Designing a minibinder for a Streptomyces replication-relaxation family protein

This site on a Streptomyces replication-relaxation family protein poses a mixed chemical problem. Its helices, strands and loops present greasy side chains among threonines, histidines and glutamates, and a binder must cover the former while compensating any polar groups it strips of water.

Target sequence: DAGGGDRLALLVLAQYRMATTEQMHLIVAPGVRIEQTRRRLAKLRAEGLVDRITLPQAGRTRAWFVTRYGAQVVAEWPELRDWQPSKLVGDRTAARLRAGHALTVTETGIAFLQDARRRGDVCRPLDWIPEVHHSLGSGEAVIPDAAVLPAQPRRR

Starting minibinder, 85 residues: MYKVKGMKKFDEGRLTFYLIAHENENGEKLFFVVVKSKEKRIPSYVYEVKSKEEIIEVVEKYSGLSNNKEVRKKLIDEFERRYMQ

Predicted starting complex, target first:
């Protein structure tokens, strides 16, 4: 791709954190054959920008994520304002441990995107900006209140 | 891999709450409450919940204790009965 599709794929993987080949296809290129998406991801991997793991329960399903280098590249891009990679970005072991939950968050984002497309609404892939919190009973995360959520740009 | 099996939503002011049920190929279940703002460029907060009580805790955190509607209560009860049993 002349940069538009490659850039979008990298941005999606960074913002969503992880996605399978099939999920990436549904997000960025649902109107064409999945082979285009496979080719794009392979190219980005060869360039050292993304990596993948094979999921043990789903046969040969591959889950993709940005490498540490890929994260450094996309962190410079204005589309990802205030985005920060995890400490373990690019780590395959961490990716395997987190894959079930991360891919479920991505599946949720796809559900929102497909619902908007069905309704004819404008919803771009990057309009899904997940911020994941653990359950309230875990004690691991501070839970934002309503005042934090309405926080808006000062310009309004 | 988990797939979406069901989704319910309701509005509370400027927020929309989504209750989402997922199930994987082994029959294991996972549930989210997603708190979405109608404003653009605001993150959607994703909470994993394991019970109706946790769903209520998330909703009440963002909507205040006095802002309880009968439609909301029925929707949460129906989600629990349909997906969380």
């Amino acid at each position: 791709d002349a940069g538009g599709g490659d850039r979008l794929a990298l941005l999606v993987l960074a913002q969503y954190r992880m996605a399978t080949t099939e999920q990436m296809h549904l997000i960025v290129a649902p109107g064409v054959r999945i082979e285009q998406t496979r080719r794009r991801l392979a190219k980005l991997r060869a360039e050292g920008l993304v990596d993948r793991i094979t999921l043990p329960q789903a046969g040969r399903t591959r889950a993709w994520f940005v490498t540490r280098y890929g994260a450094q590249v996309v962190a410079e891009w204005p589309e990802l304002r205030d985005w920060q990679p995890s400490k373990l970005v690019g780590d395959r072991t961490a990716a395997r441990l987190r894959a079930g939950h991360a891919l479920t968050v991505t599946e949720t984002g796809i559900a929102f995107l497909q619902d908007a497309r069905r309704r004819g609404d404008v919803c771009r892939p990057l309009d899904w900006i997940p911020e994941v919190h653990h359950s309230l009973g875990s004690g691991e995360a501070v839970i934002p209140d309503a005042a934090v959520l309405p926080a808006q740009p000062r310009r309004r | 891999m988990y797939k979406v099996k069901g989704m319910k939503k309701f509005d509370e002011g400027r927020l929309t709450f989504y209750l989402i049920a997922h199930e994987n190929e082994n029959g294991e279940k996972l549930f989210f409450v997603v708190v979405k703002s109608k404003e653009k460029r605001i993150p959607s907060y994703v909470y994993e919940v394991k019970s109706k009580e946790e769903i209520i805790e998330v909703v009440e955190k963002y909507s205040g204790l006095s802002n309880n509607k009968e439609v909301r209560k029925k929707l949460i009860d129906e989600f629990e009965r349909r997906y969380m049993q």

All structures and shifts in binding here come from computation, not experiment. Mutations are always in the binder, and each candidate is made from and compared with the current lead, initially the starting design.

1. Binder Tyr18 rests on target Phe112, and loop residue Pro43 on target Ile129. Does mutating Tyr18 to Met and Pro43 to Trp hurt or help binding? Prediction: It hurts. Met18 keeps its partner, Trp43 moves to target Leu149, and binder Met7 leaves target Phe112. Losing proline's rigidity or tyrosine's ring may be responsible.

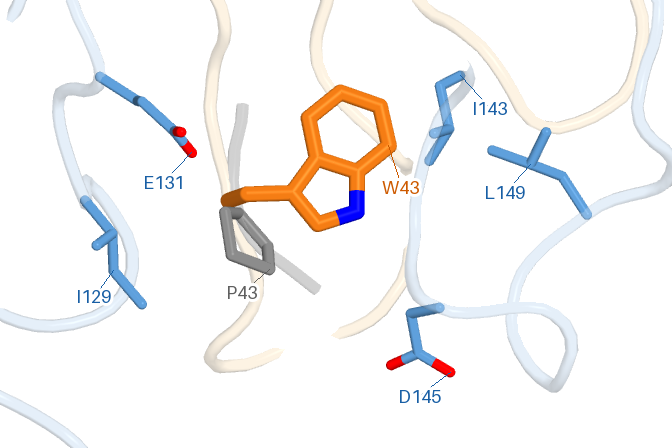
Pro43 to Trp near target Ile129 and Leu149, with the old side chain gray, the new one orange and target residues blue. The close-ups each come from a single predicted structure, whose polar contacts are dashed; the description keeps to bonds found in a majority of the models.

2. Binder Arg14 grazes target Pro150, Phe32 covers target Thr104 and Val105, Ser44 meets target Trp128, and Val58 meets target Leu136. What is the binding outcome of Arg14 to Ile, Phe32 to Ile, Ser44 to Tyr and Val58 to Met? Prediction: A large reduction. The binder shifts, and positions 14, 32 and 58 loosen or lose contact. Position 44's backbone hydrogen bonds move from target Ile129 and Glu131 to Asp127 and Ile129, suggesting disturbed strand pairing.

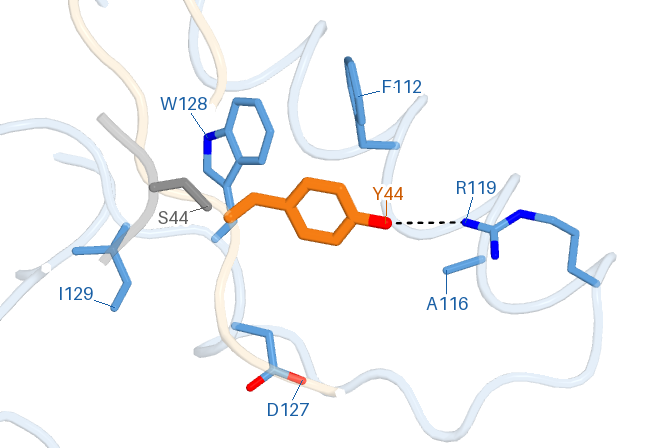
Ser44 to Tyr, with target Phe112, Asp127, Trp128 and Ile129.

3. In the binder's strands, Val4 brushes target Glu107, Met7 meets target Phe112, Phe32 covers target Thr104 and Val105, and Val46 touches target Trp128 and Val132. Do Val4 to Glu, Met7 to Ile, Phe32 to Ile and Val46 to Ile make a stronger binder than the current lead? Prediction: No, much weaker. The complex cannot be modelled reliably, so contacts offer no explanation.

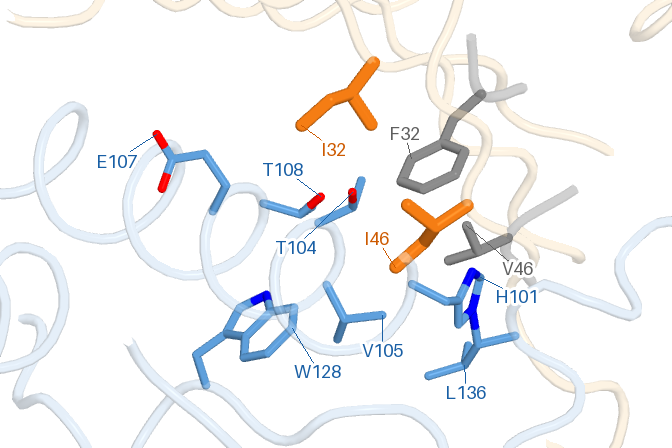
Val46 to Ile and Phe32 to Ile, with target Thr104, Val105 and Trp128.

4. Binder Phe32 lies on target Thr104 and Val105, Pro43 on target Ile129, and Tyr47 on target His133 and Leu136, while Glu39 has no steady partner. Do Phe32 to His, Glu39 to Tyr, Pro43 to Leu and Tyr47 to Leu help or hurt? Prediction: They hurt greatly. The binder moves, and His32 adds a hydrogen bond to target Thr108. Tyr39 stays free and both leucines only skim the target, so lost packing may outweigh that bond.

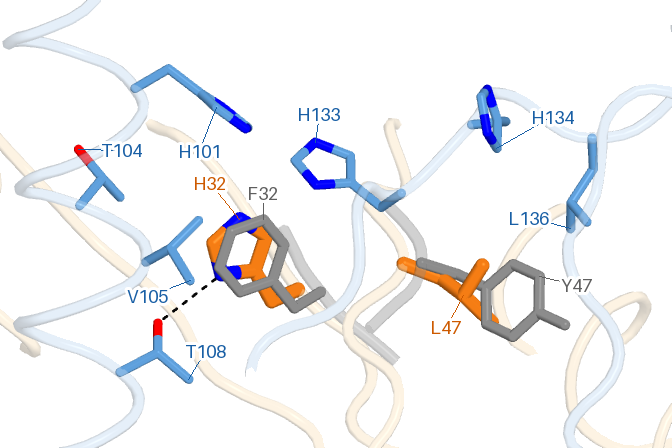
Phe32 to His and Tyr47 to Leu, with target Thr108, His133 and Leu136.

5. Binder Tyr2 touches target Thr104, which Leu30 grazes. On the binder's fourth strand, Tyr45 meets target Glu131, His133, Pro144 and Leu149, and Glu48 skims target His101 and His133. What follows from Tyr2 to Phe, Leu30 to Glu, Tyr45 to Lys and Glu48 to Phe? Prediction: An improvement, making this the current lead. In a shifted pose, Phe48 packs against target His101, Thr104, Val105 and Val132, and Lys45 forms a salt bridge with target Glu131. Phe2 reaches target Leu55, Gly100 and Leu103, while Glu30 makes little contact. Ring burial and charge pairing probably contribute, though no mutation is tested alone.

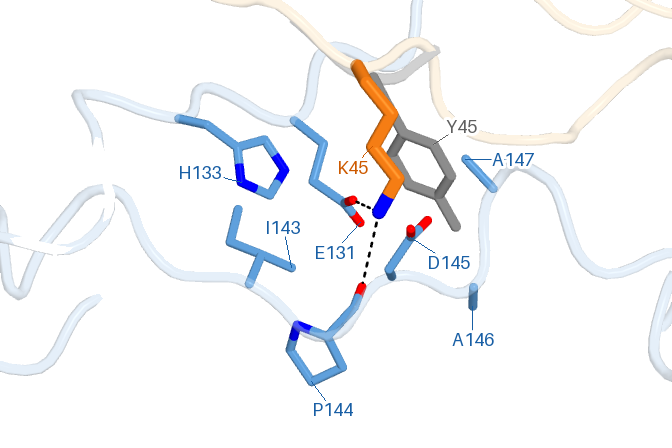
Tyr45 to Lys, with target Glu131, His133 and Pro144.

6. Binder His22 hydrogen-bonds to target Thr104, and Glu39 sits free in a loop. Is the candidate with His22 to Asn and Glu39 to Lys stronger? Prediction: No, equivalent. The pose shifts, Asn22 touches that threonine without the bond, and Lys39 stays free. A new bond from binder Glu30 to target Thr104 may compensate.

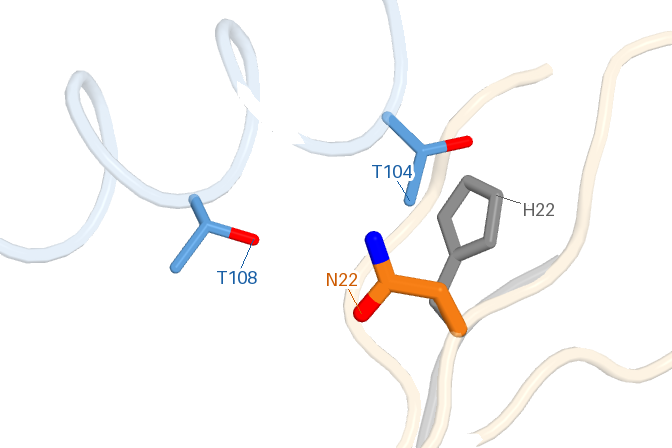
His22 to Asn, with target Thr104 and Thr108.

7. Binder Ser44 pairs with the target's backbone, and Phe48 sits between the target's helix and its Val132. Do Ser44 to Met and Phe48 to Tyr hurt or help? Prediction: They hurt severely. No dependable pose emerges. Burying tyrosine's hydroxyl could be costly, but that is conjecture.

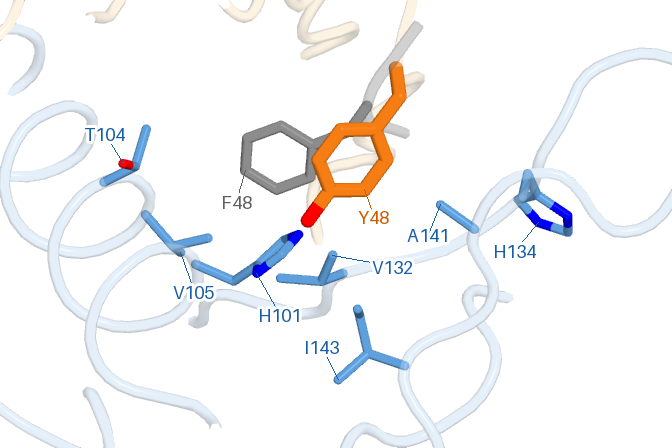
Phe48 to Tyr, with target His101, Thr104, Val105 and Val132.

8. Binder Phe2 nestles against target Leu55, Gly100 and Leu103, and Tyr47 against target His133. What is the outcome of Phe2 to His and Tyr47 to His? Prediction: A reduction in binding. His47 keeps its partner, whereas His2 touches target Leu103 and Glu107. Its more polar ring may suit the leucine patch less well.

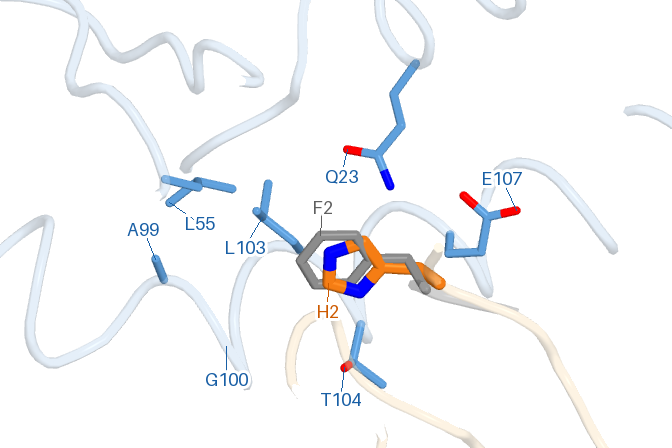
Phe2 to His, with target Leu55, Gly100, Leu103 and Glu107.

9. Binder Tyr18 meets target Phe112, His22 bonds to target Thr104, Glu30 brushes target His101 and Thr104, and Phe32 covers target Thr104 and Thr108. Is binding stronger with Tyr18 to Arg, His22 to Asn, Glu30 to Asp and Phe32 to Ala? Prediction: No, far weaker. Arg18 and Asn22 keep their partners and Asp30 remains marginal, but Ala32 loses contact, plausibly leaving a cavity.

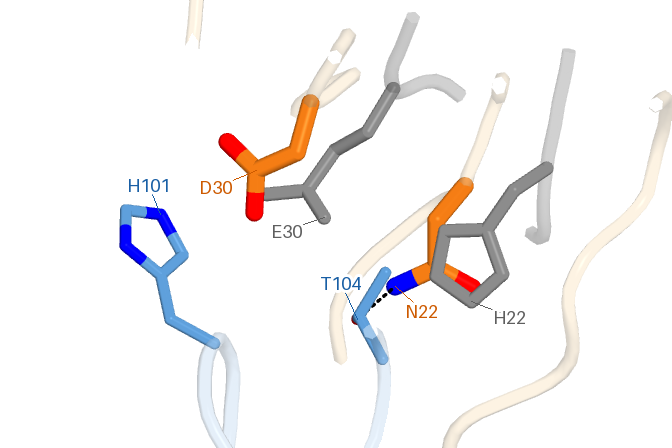
His22 to Asn and Glu30 to Asp, with target His101 and Thr104.

10. Binder Phe2 touches target Leu55, Gly100 and Leu103, and Phe48 touches target His101, Thr104, Val105 and Val132. Do Phe2 to Gln and Phe48 to His help or hurt? Prediction: They hurt badly. The binder's placement becomes uncertain, perhaps because two hydrophobic anchors turn polar together.

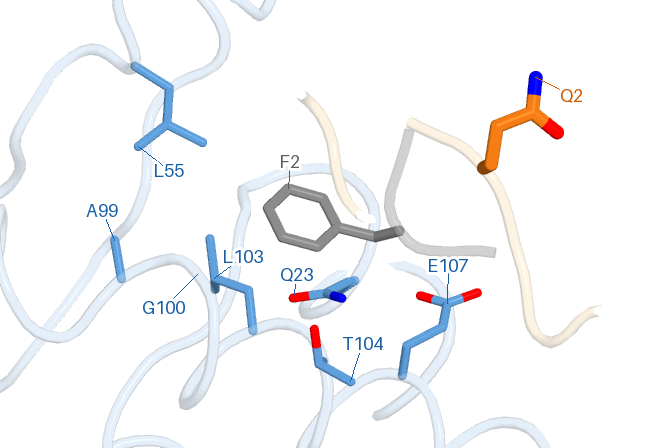
Phe2 to Gln, laid onto the earlier design's pose, with target Leu55, Gly100 and Leu103.

11. Binder Phe32, on the third strand, covers target Thr104 and Thr108, while helix residue Glu57 has no lasting contact. What is the outcome of Phe32 to Leu and Glu57 to Lys? Prediction: A large improvement, and both mutations join the current lead. Leu32 only grazes those threonines, and Lys57 grazes target Leu136. Binder His22 gains packing against target Glu107 and Thr108 and moves its hydrogen bond to Thr108. Leucine may give it room, but the contacts do not fully explain the gain, and the charge reversal could also matter.

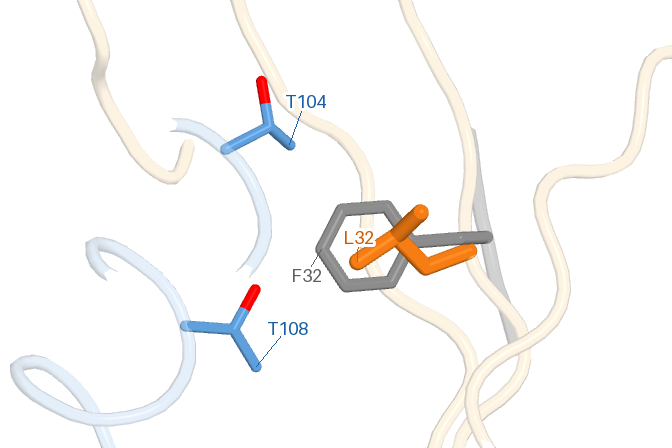
Phe32 to Leu, with target Thr104 and Thr108.

12. Binder Lys3 skims target Glu107, and Lys45 pairs with target Glu131. Do Lys3 to Arg and Lys45 to Arg make a stronger binder? Prediction: No, about the same. Arg3 remains peripheral, while Arg45 keeps the salt bridge and bonds to the backbone of target Ala147. Either positive side chain seems to serve.

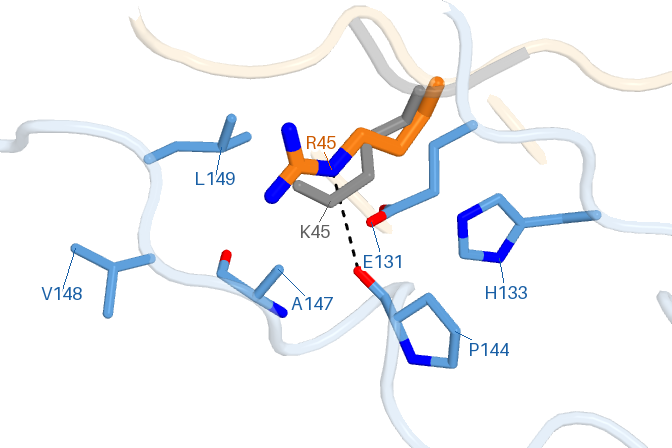
Lys45 to Arg, with target Glu131, His133 and Ala147.

13. Binder Ser44 lies against target Trp128, and Lys45 against target Glu131 and His133. Do Ser44 to Met and Lys45 to Ser hurt or help? Prediction: They hurt. Met44 preserves the packing and backbone bonds, but Ser45 scarcely reaches its partners. Losing its salt bridge and packing is the likelier cause.

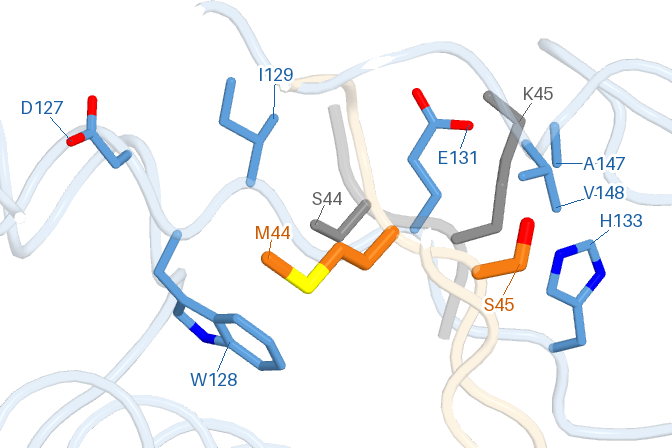
Ser44 to Met and Lys45 to Ser, with target Trp128, Glu131 and His133.

14. Binder Phe2 now rests on target Gly100, Leu103 and Glu107, and Ile20 brushes target Thr108 and Phe112. What comes of Phe2 to Tyr and Ile20 to Val? Prediction: No meaningful shift. Tyr2 keeps the same partners and Val20 still grazes target Thr108, suggesting that the added hydroxyl and shorter side chain are tolerated.

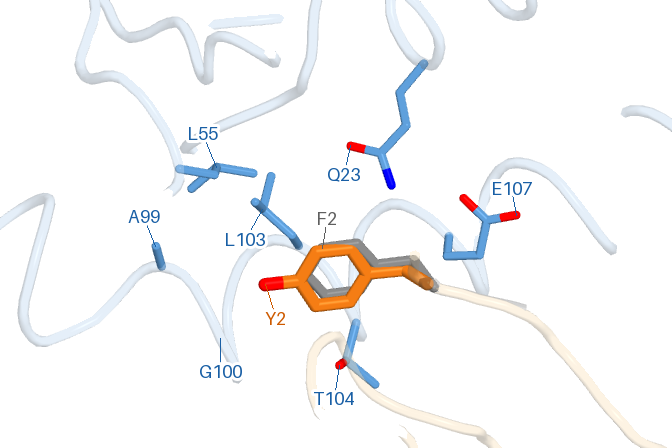
Phe2 to Tyr, with target Gly100, Leu103 and Glu107.

15. Binder Met1 touches target Ala58 and Thr61, and Phe48 spans target His101, Thr104, Val105 and Val132. Is the candidate with Met1 to Phe and Phe48 to His stronger than the current lead? Prediction: No, weaker. Phe1 keeps only target Ala58, and His48 only target His101. Histidine is probably too small and polar to cover the valines, although position 1 may share the blame.

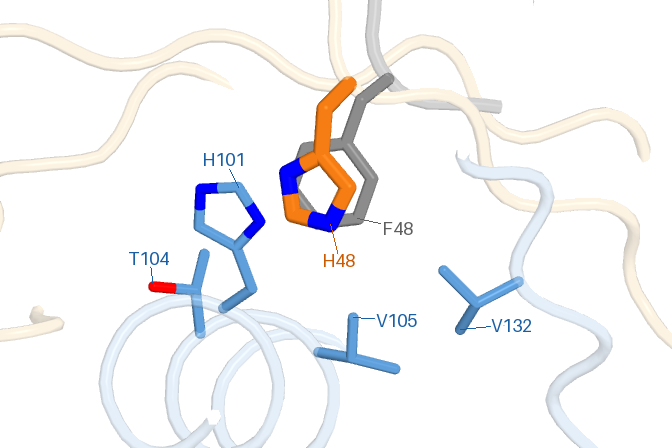
Phe48 to His, with target His101, Thr104, Val105 and Val132.

The best design overall is candidate 11, which has a confidently modelled interface and is predicted to bind far better than the start. It carries Tyr2 to Phe, Leu30 to Glu, Phe32 to Leu, Tyr45 to Lys, Glu48 to Phe and Glu57 to Lys.

Final sequence: MFKVKGMKKFDEGRLTFYLIAHENENGEKEFLVVVKSKEKRIPSKVYFVKSKEEIIKVVEKYSGLSNNKEVRKKLIDEFERRYMQ

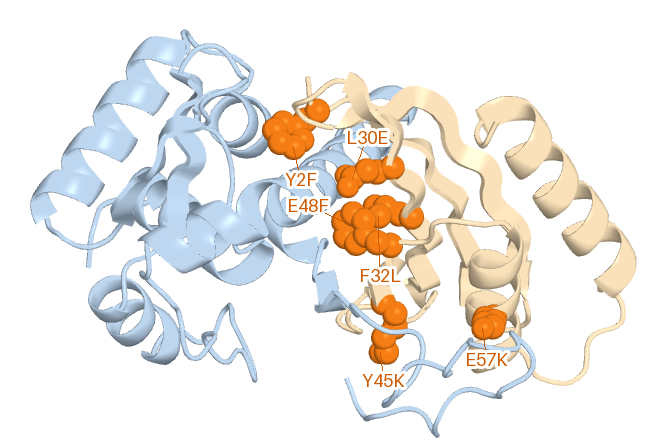
The final complex, with the target pale blue, the binder pale orange and side chains that differ from the start as orange spheres.

The predictions favor a binder strand whose positions 44 and 46 pair with the backbone of target Ile129, Glu131 and His133. Along it, they favor Lys or Arg at 45, facing target Glu131, and Phe at 48, covering target Val105 and Val132. Against the target's helix, they favor Phe or Tyr at binder position 2, hydrogen-bonding groups at 22 and 30, and Leu at 32, seen only alongside Lys57. Binder Met7, Tyr18 and Val34 supply hydrophobic cover for target Phe112.

Because mutations come in groups, the warnings are inferences: the predictions disfavor His or Gln at binder position 2, His or Tyr at 48, Ser at 45, Ile, His or Ala at 32, and bulky replacements for Pro43 or Ser44.